# Binder Design, Step by Step: tRNA (Guanosine(18)-2'-O)-methyltransferase

The target is tRNA (Guanosine(18)-2'-O)-methyltransferase from bacteria.

Target sequence: MRRFEHVRHKPPTELAQPRELVLVLAPMRSNVNLSRIVRLAGCAGITKIIQCGPGRVDREIARDAVEVVEIVQRRSLAPTLEHLATEGYQRVGLEQTTHSECLYTFPFVPKTALVIGSEREGLSQEELDRLDRVVEIPVYGRPYSYNVATATTMAVYEFCRQYPGS

Starting binder sequence: MIAAAIPPREWTEADRADNRELNALYFRLRAEAKREGLTTKQHFRRLRAALREFDAANGGPTPASYMLSQWVNGVLRAIDRAERRQ

A model of the two together, with the target as the first chain:
């Protein structure tokens, strides 16, 4: 029986191919939330984030993720969503809406664009109308909703659970 | 019956096995599309054909093949709409 010992700088778990999952961000009010999402993407093997806003990534928070995650700037979310549909993505919003599907049982497709609303305003109706599906995380207490970086982490975790090798 | 529209937590072990097979098929076709330099439209047309063949061999769609077919058909419709605007 072996002892638990620390392993420093363990190599990442291998993926057979880069993930097709992309994160699509409405304007974030918080560079901390943005930077946490960038770090999350790096850890999860996500190589691309589309940022529809002016925020700045804090490298002290995001660390090495800034070297492996491409951050693509776009002016607005609605035209970006139209383009993603033609590129083969299923556009999945992370929101509390009518006709949402529960994250616990949500079947992700491999080529998913996960669309994250702003902290206070979420996604506009115009943006919601350009989604293919909406996934919702059950809330069992108060406050009524999770922080945006926390919610994104839970959704990305579930995607990785469904696609552990890519 | 509408077996193909079943939530994943209600999937049988056979449904989950079908999903694993269909995911493997998807990744093989994606690798081929990359090697051959296919357009998105060409890639998704091949995927649609492969899903139709899978369904025919099984006597109809499974929950996983239905889910993937809805996605693939949605992509092809979006591409068609974009082409018509030009």
């Amino acid at each position: 029986m072996r002892r638990f010992e620390h392993v420093r700088h363990k190599p990442p778990t291998e993926l057979a191919q880069p993930r097709e999952l992309v994160l699509v961000l409405a304007p974030m009010r918080s560079n901390v939330n943005l930077s946490r999402i960038v770090r999350l993407a790096g850890c999860a093997g996500i190589t691309k984030i589309i940022q529809c806003g002016p925020g700045r990534v804090d490298r002290e928070i995001a660390r090495d993720a800034v070297e492996v995650v491409e951050i693509v700037q776009r002016r607005s979310l609605a035209p970006t969503l139209e383009h993603l549909a033609t590129e083969g993505y299923q556009r999945v919003g992370l929101e509390q809406t009518t006709h949402s599907e529960c994250l616990y049982t949500f079947p992700f497709v491999p080529k998913t664009a996960l669309v994250i609303g702003s902290e206070r305003e979420g996604l506009s109706q115009e943006e919601l109308d350009r989604l293919d599906r909406v996934v919702e995380i059950p809330v069992y207490g108060r406050p009524y909703s999770y922080n945006v970086a926390t919610a994104t982490t839970m959704a990305v975790y579930e995607f990785c659970r469904q696609y552990p090798g890519s | 019956m509408i077996a193909a529209a079943i939530p994943p937590r209600e999937w049988t072990e056979a449904d989950r096995a079908d999903n694993r097979e269909l995911n493997a098929l998807y990744f093989r076709l994606r690798a081929e599309a990359k090697r051959e330099g296919l357009t998105t439209k060409q890639h998704f047309r091949r995927l649609r054909a492969a899903l139709r063949e899978f369904d025919a061999a099984n006597g109809g769609p499974t929950p996983a093949s239905y889910m993937l077919s809805q996605w693939v058909n949605g992509v092809l419709r979006a591409i068609d709409r974009a082409e018509r605007r030009q």

Every structure and every outcome described here is computed; none has been measured in a laboratory.

## Step 1: tryptophan in place of Arg16

Q: The running best is, for now, the starting design. Its Arg16 sits in helix 1 of the binder and makes no steady contact with the target. How should the variant with tryptophan in place of Arg16 be ranked against the running best in binding the target?

A: Above it, by the prediction. Trp16 now packs against Thr105 and Pro107 of the target, while the binder's Arg9 gives up its own contact with Thr105. The likely reason is that a large aromatic side chain offers nonpolar surface to a proline, where the arginine had offered nothing steady. The swap is carried forward, so the running best now has Trp16.

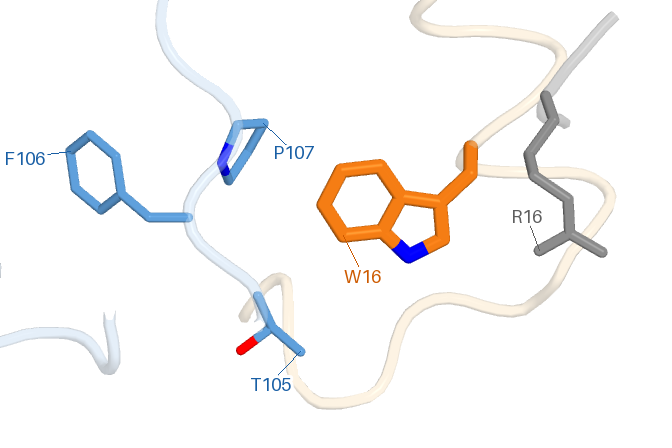
Close-up of tryptophan in place of Arg16, with the old side chain in gray, the new one in orange and target residues Thr105, Phe106 and Pro107 in blue. Here and below, any dashes link polar atoms that lie close in one sampled model; only those that persist from model to model count as bonds in the text.

## Step 2: arginine in place of Met67

Q: Met67 lies in helix 3 of the binder and packs against the target's Pro107. Arginine in place of Met67: good idea or bad idea for binding?

A: Good idea; affinity is predicted to rise. Arg67 keeps the contact with Pro107 and adds a salt bridge to the target's Glu101. It also lies against the target's Arg133, a neighbor of like charge, while the binder's Gln70 gains a hydrogen bond to that same Arg133. Trp71 of the binder loses its packing on Pro110. The new pairing of opposite charges with Glu101 probably outweighs the like charge nearby. This swap is carried forward too: the running best now has Trp16 and Arg67.

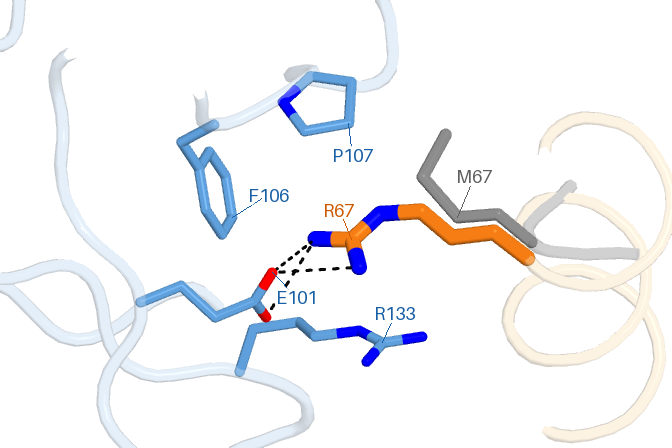
Close-up of arginine in place of Met67, with target residues Glu101, Phe106, Pro107 and Arg133.

## Step 3: serine in place of Trp16

Q: Trp16, in helix 1, packs against Thr105 and Pro107 of the target. Is the variant with serine in place of Trp16 an improvement over the running best for binding the target?

A: No, it's a large step backward in the prediction. Ser16 has no steady contact with the target. Around it, the binder's Pro8 and Trp11 both lose their packing on Pro107, and Arg67 no longer packs on Arg133; Trp71 picks up Pro110. Serine is probably too small and too polar to replace the tryptophan's nonpolar surface. The running best keeps Trp16.

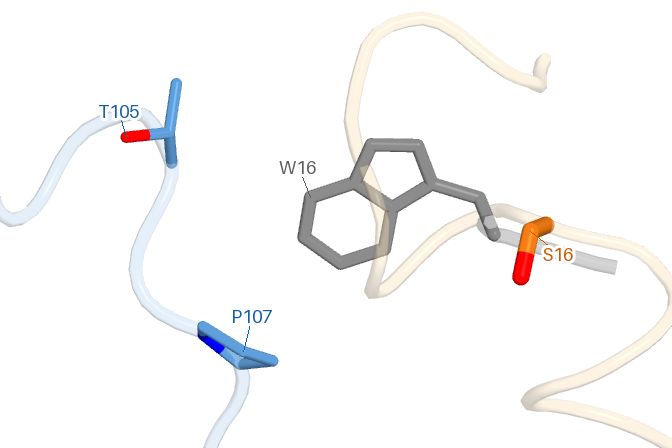
Close-up of serine in place of Trp16, with target residues Thr105 and Pro107.

## Step 4: glutamate in place of Arg85

Q: Arg85 is near the end of the binder's helix 3 and has no steady contact with the target. The swap reverses its charge. How should the variant with glutamate in place of Arg85 be ranked against the running best?

A: About level with it, as predicted. Glu85 makes no steady contact with the target either, and no other contact changes. A position that touches nothing steadily before or after the swap probably has little say in binding, even when its charge flips. The running best is unchanged.

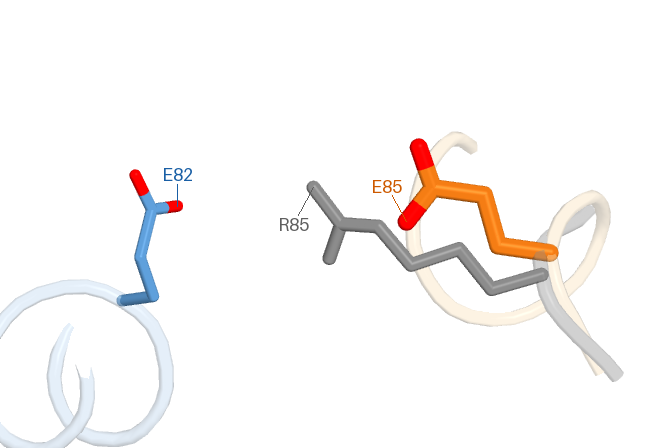
Close-up of glutamate in place of Arg85, with target residue Glu82.

## Step 5: tyrosine in place of Phe27

Q: Phe27, in helix 1, packs against four target residues: Gln17, Pro110, Tyr163 and Ser166. Tyrosine in place of Phe27: good idea or bad idea for binding?

A: Neither, really; binding is predicted to hold about steady. Tyr27 still packs on Gln17, Pro110 and Tyr163 but loses Ser166, while the binder's Asn23 and Trp71 each gain packing on Pro110. Tyrosine keeps the aromatic ring, which probably explains why most of the contact survives. The running best keeps Phe27.

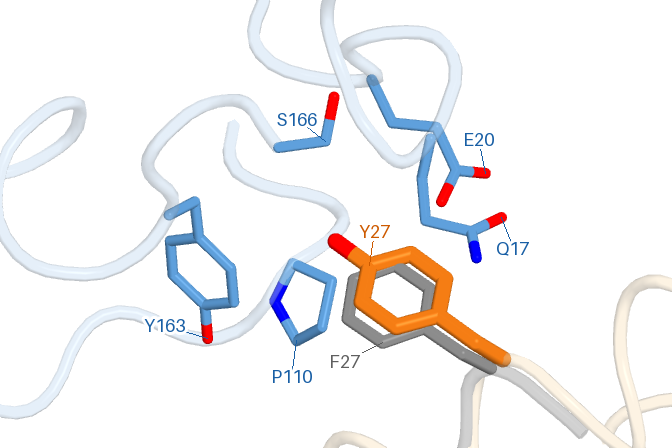
Close-up of tyrosine in place of Phe27, with target residues Gln17, Glu20, Pro110, Tyr163 and Ser166.

## Step 6: lysine in place of Arg67

Q: Arg67, in helix 3, forms a salt bridge with the target's Glu101 and packs on Pro107 and Arg133, with its charge close to that of Arg133. Lysine carries the same positive charge. Is the variant with lysine in place of Arg67 an improvement over the running best?

A: No, it's predicted to be a big step backward. Lys67 packs on Pro107 and Val109 but no longer forms the salt bridge with Glu101. Gln70 of the binder also loses its hydrogen bond to Arg133, though Trp71 gains packing on Pro110. Having a positive charge is evidently not enough in this model; the lost pairing with Glu101 is a likely part of the cost. The running best keeps Arg67.

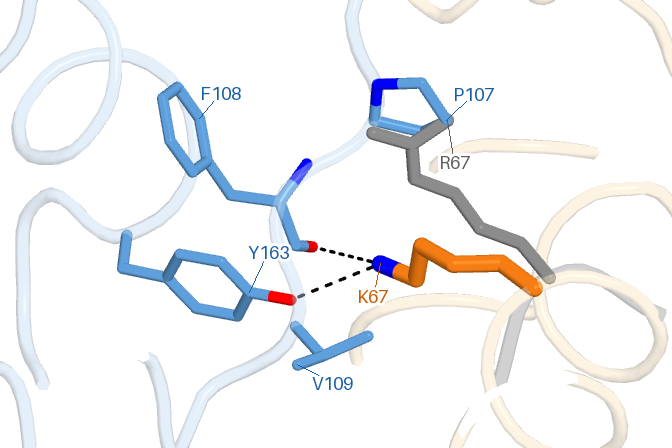
Close-up of lysine in place of Arg67, the old binder laid onto the new pose, with target residues Pro107, Phe108, Val109 and Tyr163.

## Step 7: aspartate in place of Phe44

Q: Phe44, in helix 2, packs against the target's Gly88. How should the variant with aspartate in place of Phe44 be ranked against the running best?

A: Far below it, by the prediction. The model offers no placement of this variant reliable enough to read contacts from, so what Asp44 might touch stays unknown. A plausible reason for the drop is that a small, charged side chain cannot stand in for an aromatic one here. The running best keeps Phe44.

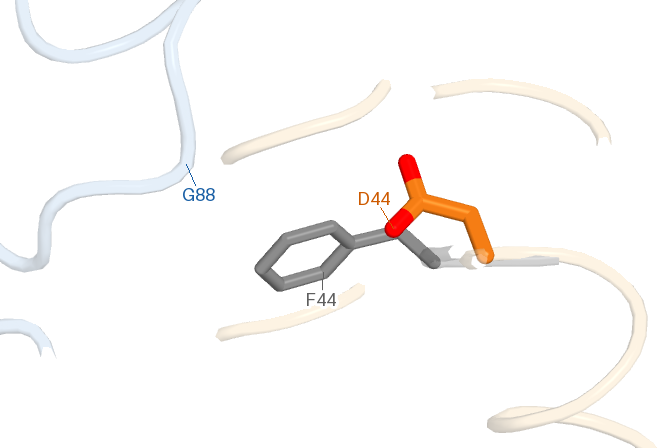
Close-up of aspartate in place of Phe44, the variant laid onto the earlier design's pose, with target residue Gly88.

## Step 8: alanine in place of Pro8

Q: Pro8 sits in the loop that precedes the binder's helix 1, and it packs on the target's Pro107. Alanine in place of Pro8: good idea or bad idea for binding?

A: Bad idea; binding is predicted to drop. Ala8 has no steady contact with the target, and the packing Trp71 gains on Pro110 does not make up for it. Alanine is smaller than proline, so it probably leaves too little nonpolar surface to meet Pro107. The running best keeps Pro8.

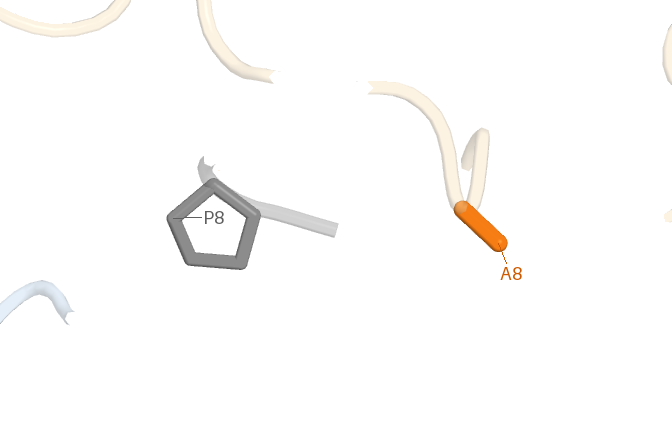
Close-up of alanine in place of Pro8, the old binder laid onto the new pose, with no target residue close enough to be drawn.

## Step 9: arginine in place of Tyr26

Q: Tyr26, in helix 1, makes a hydrogen bond to the target's Glu20 and packs on both Glu20 and Pro110. Arginine could meet Glu20 with an opposite charge. Is the variant with arginine in place of Tyr26 an improvement over the running best?

A: No, it's far behind in the prediction. Arg26 does form a salt bridge with Glu20 and still packs on Pro110. Elsewhere on the binder, Trp16 loses both Thr105 and Pro107, and Trp11 loses Pro107. New contacts appear from Pro7 to Thr105, Pro8 to Gln162 and Arg30 to Gln17. The salt bridge apparently cannot offset the lost aromatic ring and the lost tryptophan contacts. The running best keeps Tyr26.

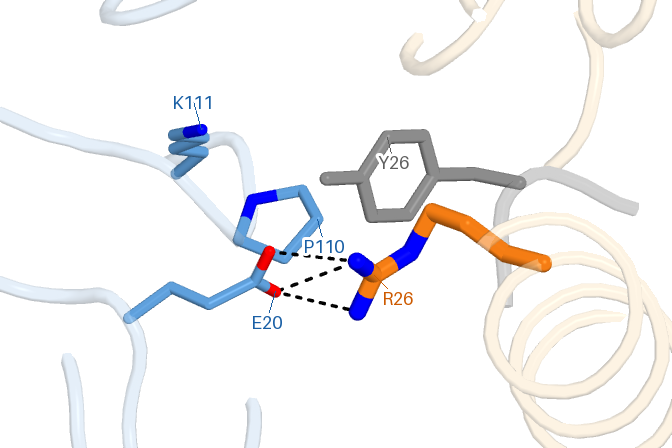
Close-up of arginine in place of Tyr26, with target residues Glu20, Pro110 and Lys111.

## Step 10: tyrosine in place of Phe44

Q: Phe44, in helix 2, packs on the target's Gly88. Tyrosine keeps the ring and adds a hydroxyl. How should the variant with tyrosine in place of Phe44 be ranked against the running best?

A: About level, as predicted. Tyr44 still packs on Gly88 and adds a hydrogen bond to that residue's backbone. The ring is kept, which probably preserves the contact; why the extra hydrogen bond brings no predicted gain, the contacts don't say. The running best keeps Phe44.

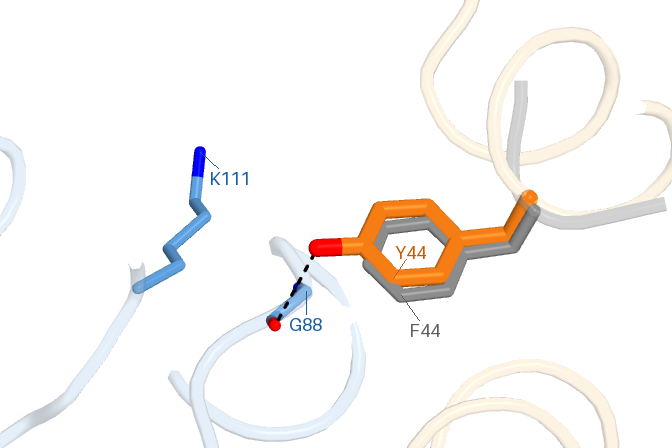
Close-up of tyrosine in place of Phe44, with target residues Gly88 and Lys111.

## Step 11: aspartate in place of Arg67

Q: Arg67 bridges to the target's Glu101 and packs on Pro107 and Arg133. Aspartate reverses the charge, beside one acidic and one basic target residue. Aspartate in place of Arg67: good idea or bad idea for binding?

A: Bad idea; affinity is predicted to fall. Asp67 forms a salt bridge with Arg133 but loses the one with Glu101 and the packing on Pro107. The binder's Gln70 loses its hydrogen bond to Arg133, and Pro8 shifts from Pro107 to Thr105, while Ile6 gains Cys102 and Glu136. One salt bridge replaces another, but the shorter side chain probably gives up useful packing. The running best keeps Arg67.

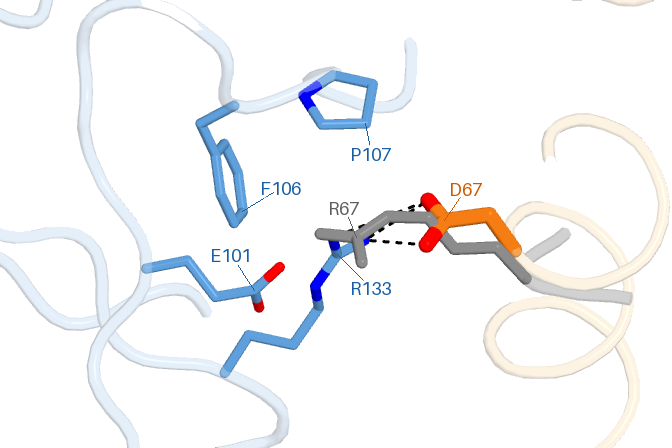
Close-up of aspartate in place of Arg67, with target residues Glu101, Phe106, Pro107 and Arg133.

## Step 12: aspartate in place of Tyr26

Q: Tyr26 hydrogen-bonds to the target's Glu20 and packs on Glu20 and Pro110. Is the variant with aspartate in place of Tyr26 an improvement over the running best?

A: No, the prediction puts it far behind. Asp26 has no steady contact with the target. Asn23 and Phe27 of the binder lose Tyr163, and Pro8 loses Pro107; Trp16 gains Gln162 and Asn23 gains Pro110. Aspartate is small and shares Glu20's negative charge, so it is probably a poor partner there. The running best keeps Tyr26.

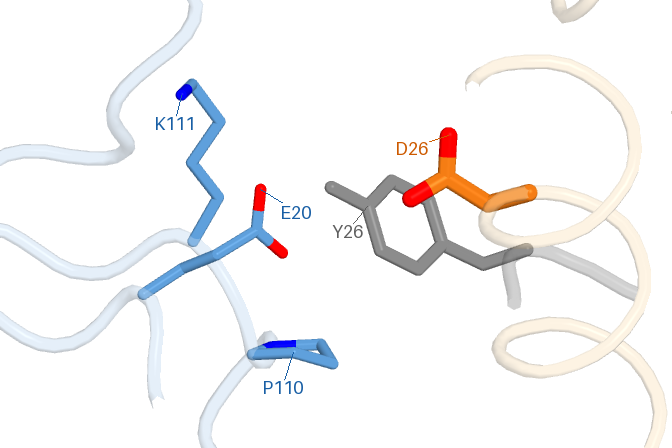
Close-up of aspartate in place of Tyr26, with target residues Glu20, Pro110 and Lys111.

## Step 13: glutamate in place of Tyr26

Q: The same Tyr26, with the same contacts to Glu20 and Pro110, now gives way to a longer acidic side chain. How should the variant with glutamate in place of Tyr26 be ranked against the running best?

A: Far below it, by the prediction. Glu26 keeps only a marginal contact with Pro110 and none with Glu20. Phe27 of the binder loses Pro110, Tyr163 and Ser166, while Trp71 gains Pro110. Like charges repel, which probably counts against a glutamate facing Glu20. The running best keeps Tyr26.

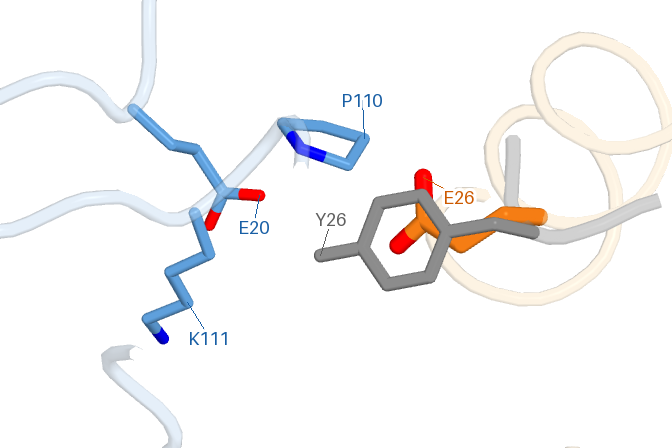
Close-up of glutamate in place of Tyr26, with target residues Glu20, Pro110 and Lys111.

## Step 14: phenylalanine in place of Arg67

Q: Arg67 holds its salt bridge to the target's Glu101 and its packing on Pro107 and Arg133. Phenylalanine trades the charge for an aromatic ring. Good idea or bad idea for binding?

A: Bad idea; binding is predicted to drop sharply. Phe67 packs on Pro107, Val109 and Arg133, yet it cannot form a salt bridge with Glu101, and the binder's Gln70 loses its hydrogen bond to Arg133. Trp71 gains Pro110, and Arg85 gains a salt bridge to the target's Glu82. Added packing probably does not repay the lost charge pairing. The running best keeps Arg67.

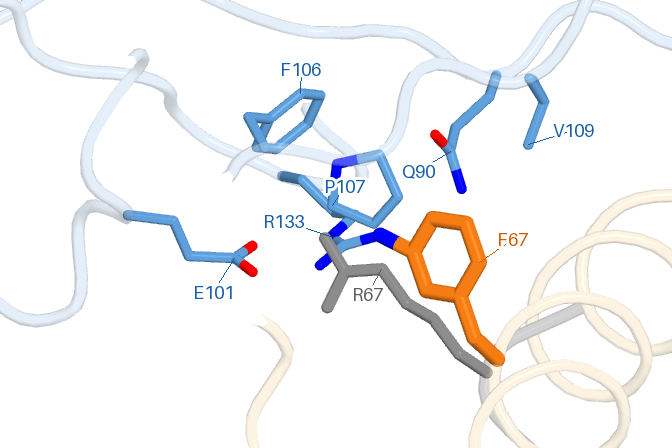
Close-up of phenylalanine in place of Arg67, with target residues Gln90, Glu101, Phe106, Pro107, Val109 and Arg133.

## Step 15: serine in place of Ala78

Q: Ala78, in helix 3, packs on the target's Ala85. Is the variant with serine in place of Ala78 an improvement over the running best?

A: No, it's predicted to be about on par. Ser78 still packs on Ala85, and no other contact changes. The two side chains are both small, so the swap probably disturbs little. The running best keeps Ala78.

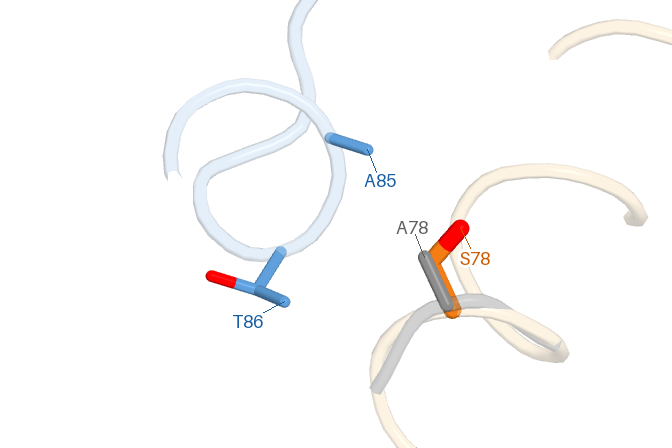
Close-up of serine in place of Ala78, with target residues Ala85 and Thr86.

## The best design and what the target wants

The overall best is the starting design with two swaps, tryptophan in place of Arg16 and arginine in place of Met67. It is predicted to bind far better than the start.

Final binder sequence: MIAAAIPPREWTEADWADNRELNALYFRLRAEAKREGLTTKQHFRRLRAALREFDAANGGPTPASYRLSQWVNGVLRAIDRAERRQ

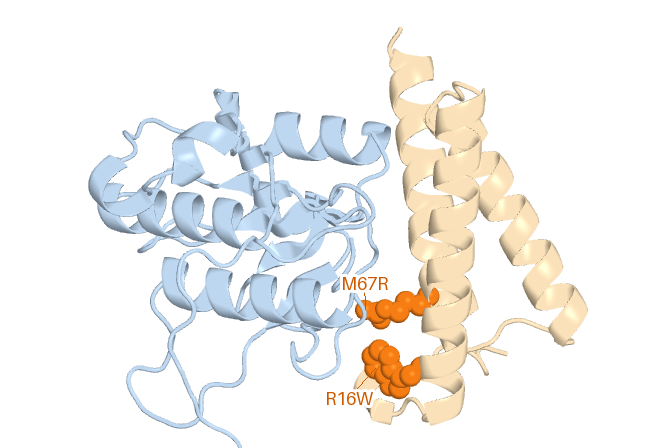
The whole final complex, with the target in pale blue, the binder in pale orange and the side chains that differ from the start as orange spheres.

Around the target's Thr105 and Pro107, the predictions favor nonpolar bulk: tryptophan at binder position 16 ranks above both arginine and serine, and proline at position 8 ranks above alanine. Position 67 favors arginine, which pairs with Glu101 while packing on Pro107. Methionine, lysine, aspartate and phenylalanine all rank lower there, so neither positive charge nor packing alone seems to be enough.

Beside Glu20 and Pro110, position 26 favors tyrosine. Acidic replacements fare badly, and so does arginine despite its salt bridge. Positions 27 and 44 accept phenylalanine or tyrosine about equally, while aspartate at 44 is predicted to be very costly. Position 78 tolerates alanine or serine, and position 85 seems to matter little.

Trp71 and Arg30 also make contacts in the final model, with a hydrogen bond to Gly88's backbone and a salt bridge to Glu20 respectively, but neither was varied, so their importance is untested. In short, the predictions favor keeping aromatic rings where they already pack, matching Glu101 with arginine, and avoiding small or acidic side chains at positions 16, 26, 44 and 67.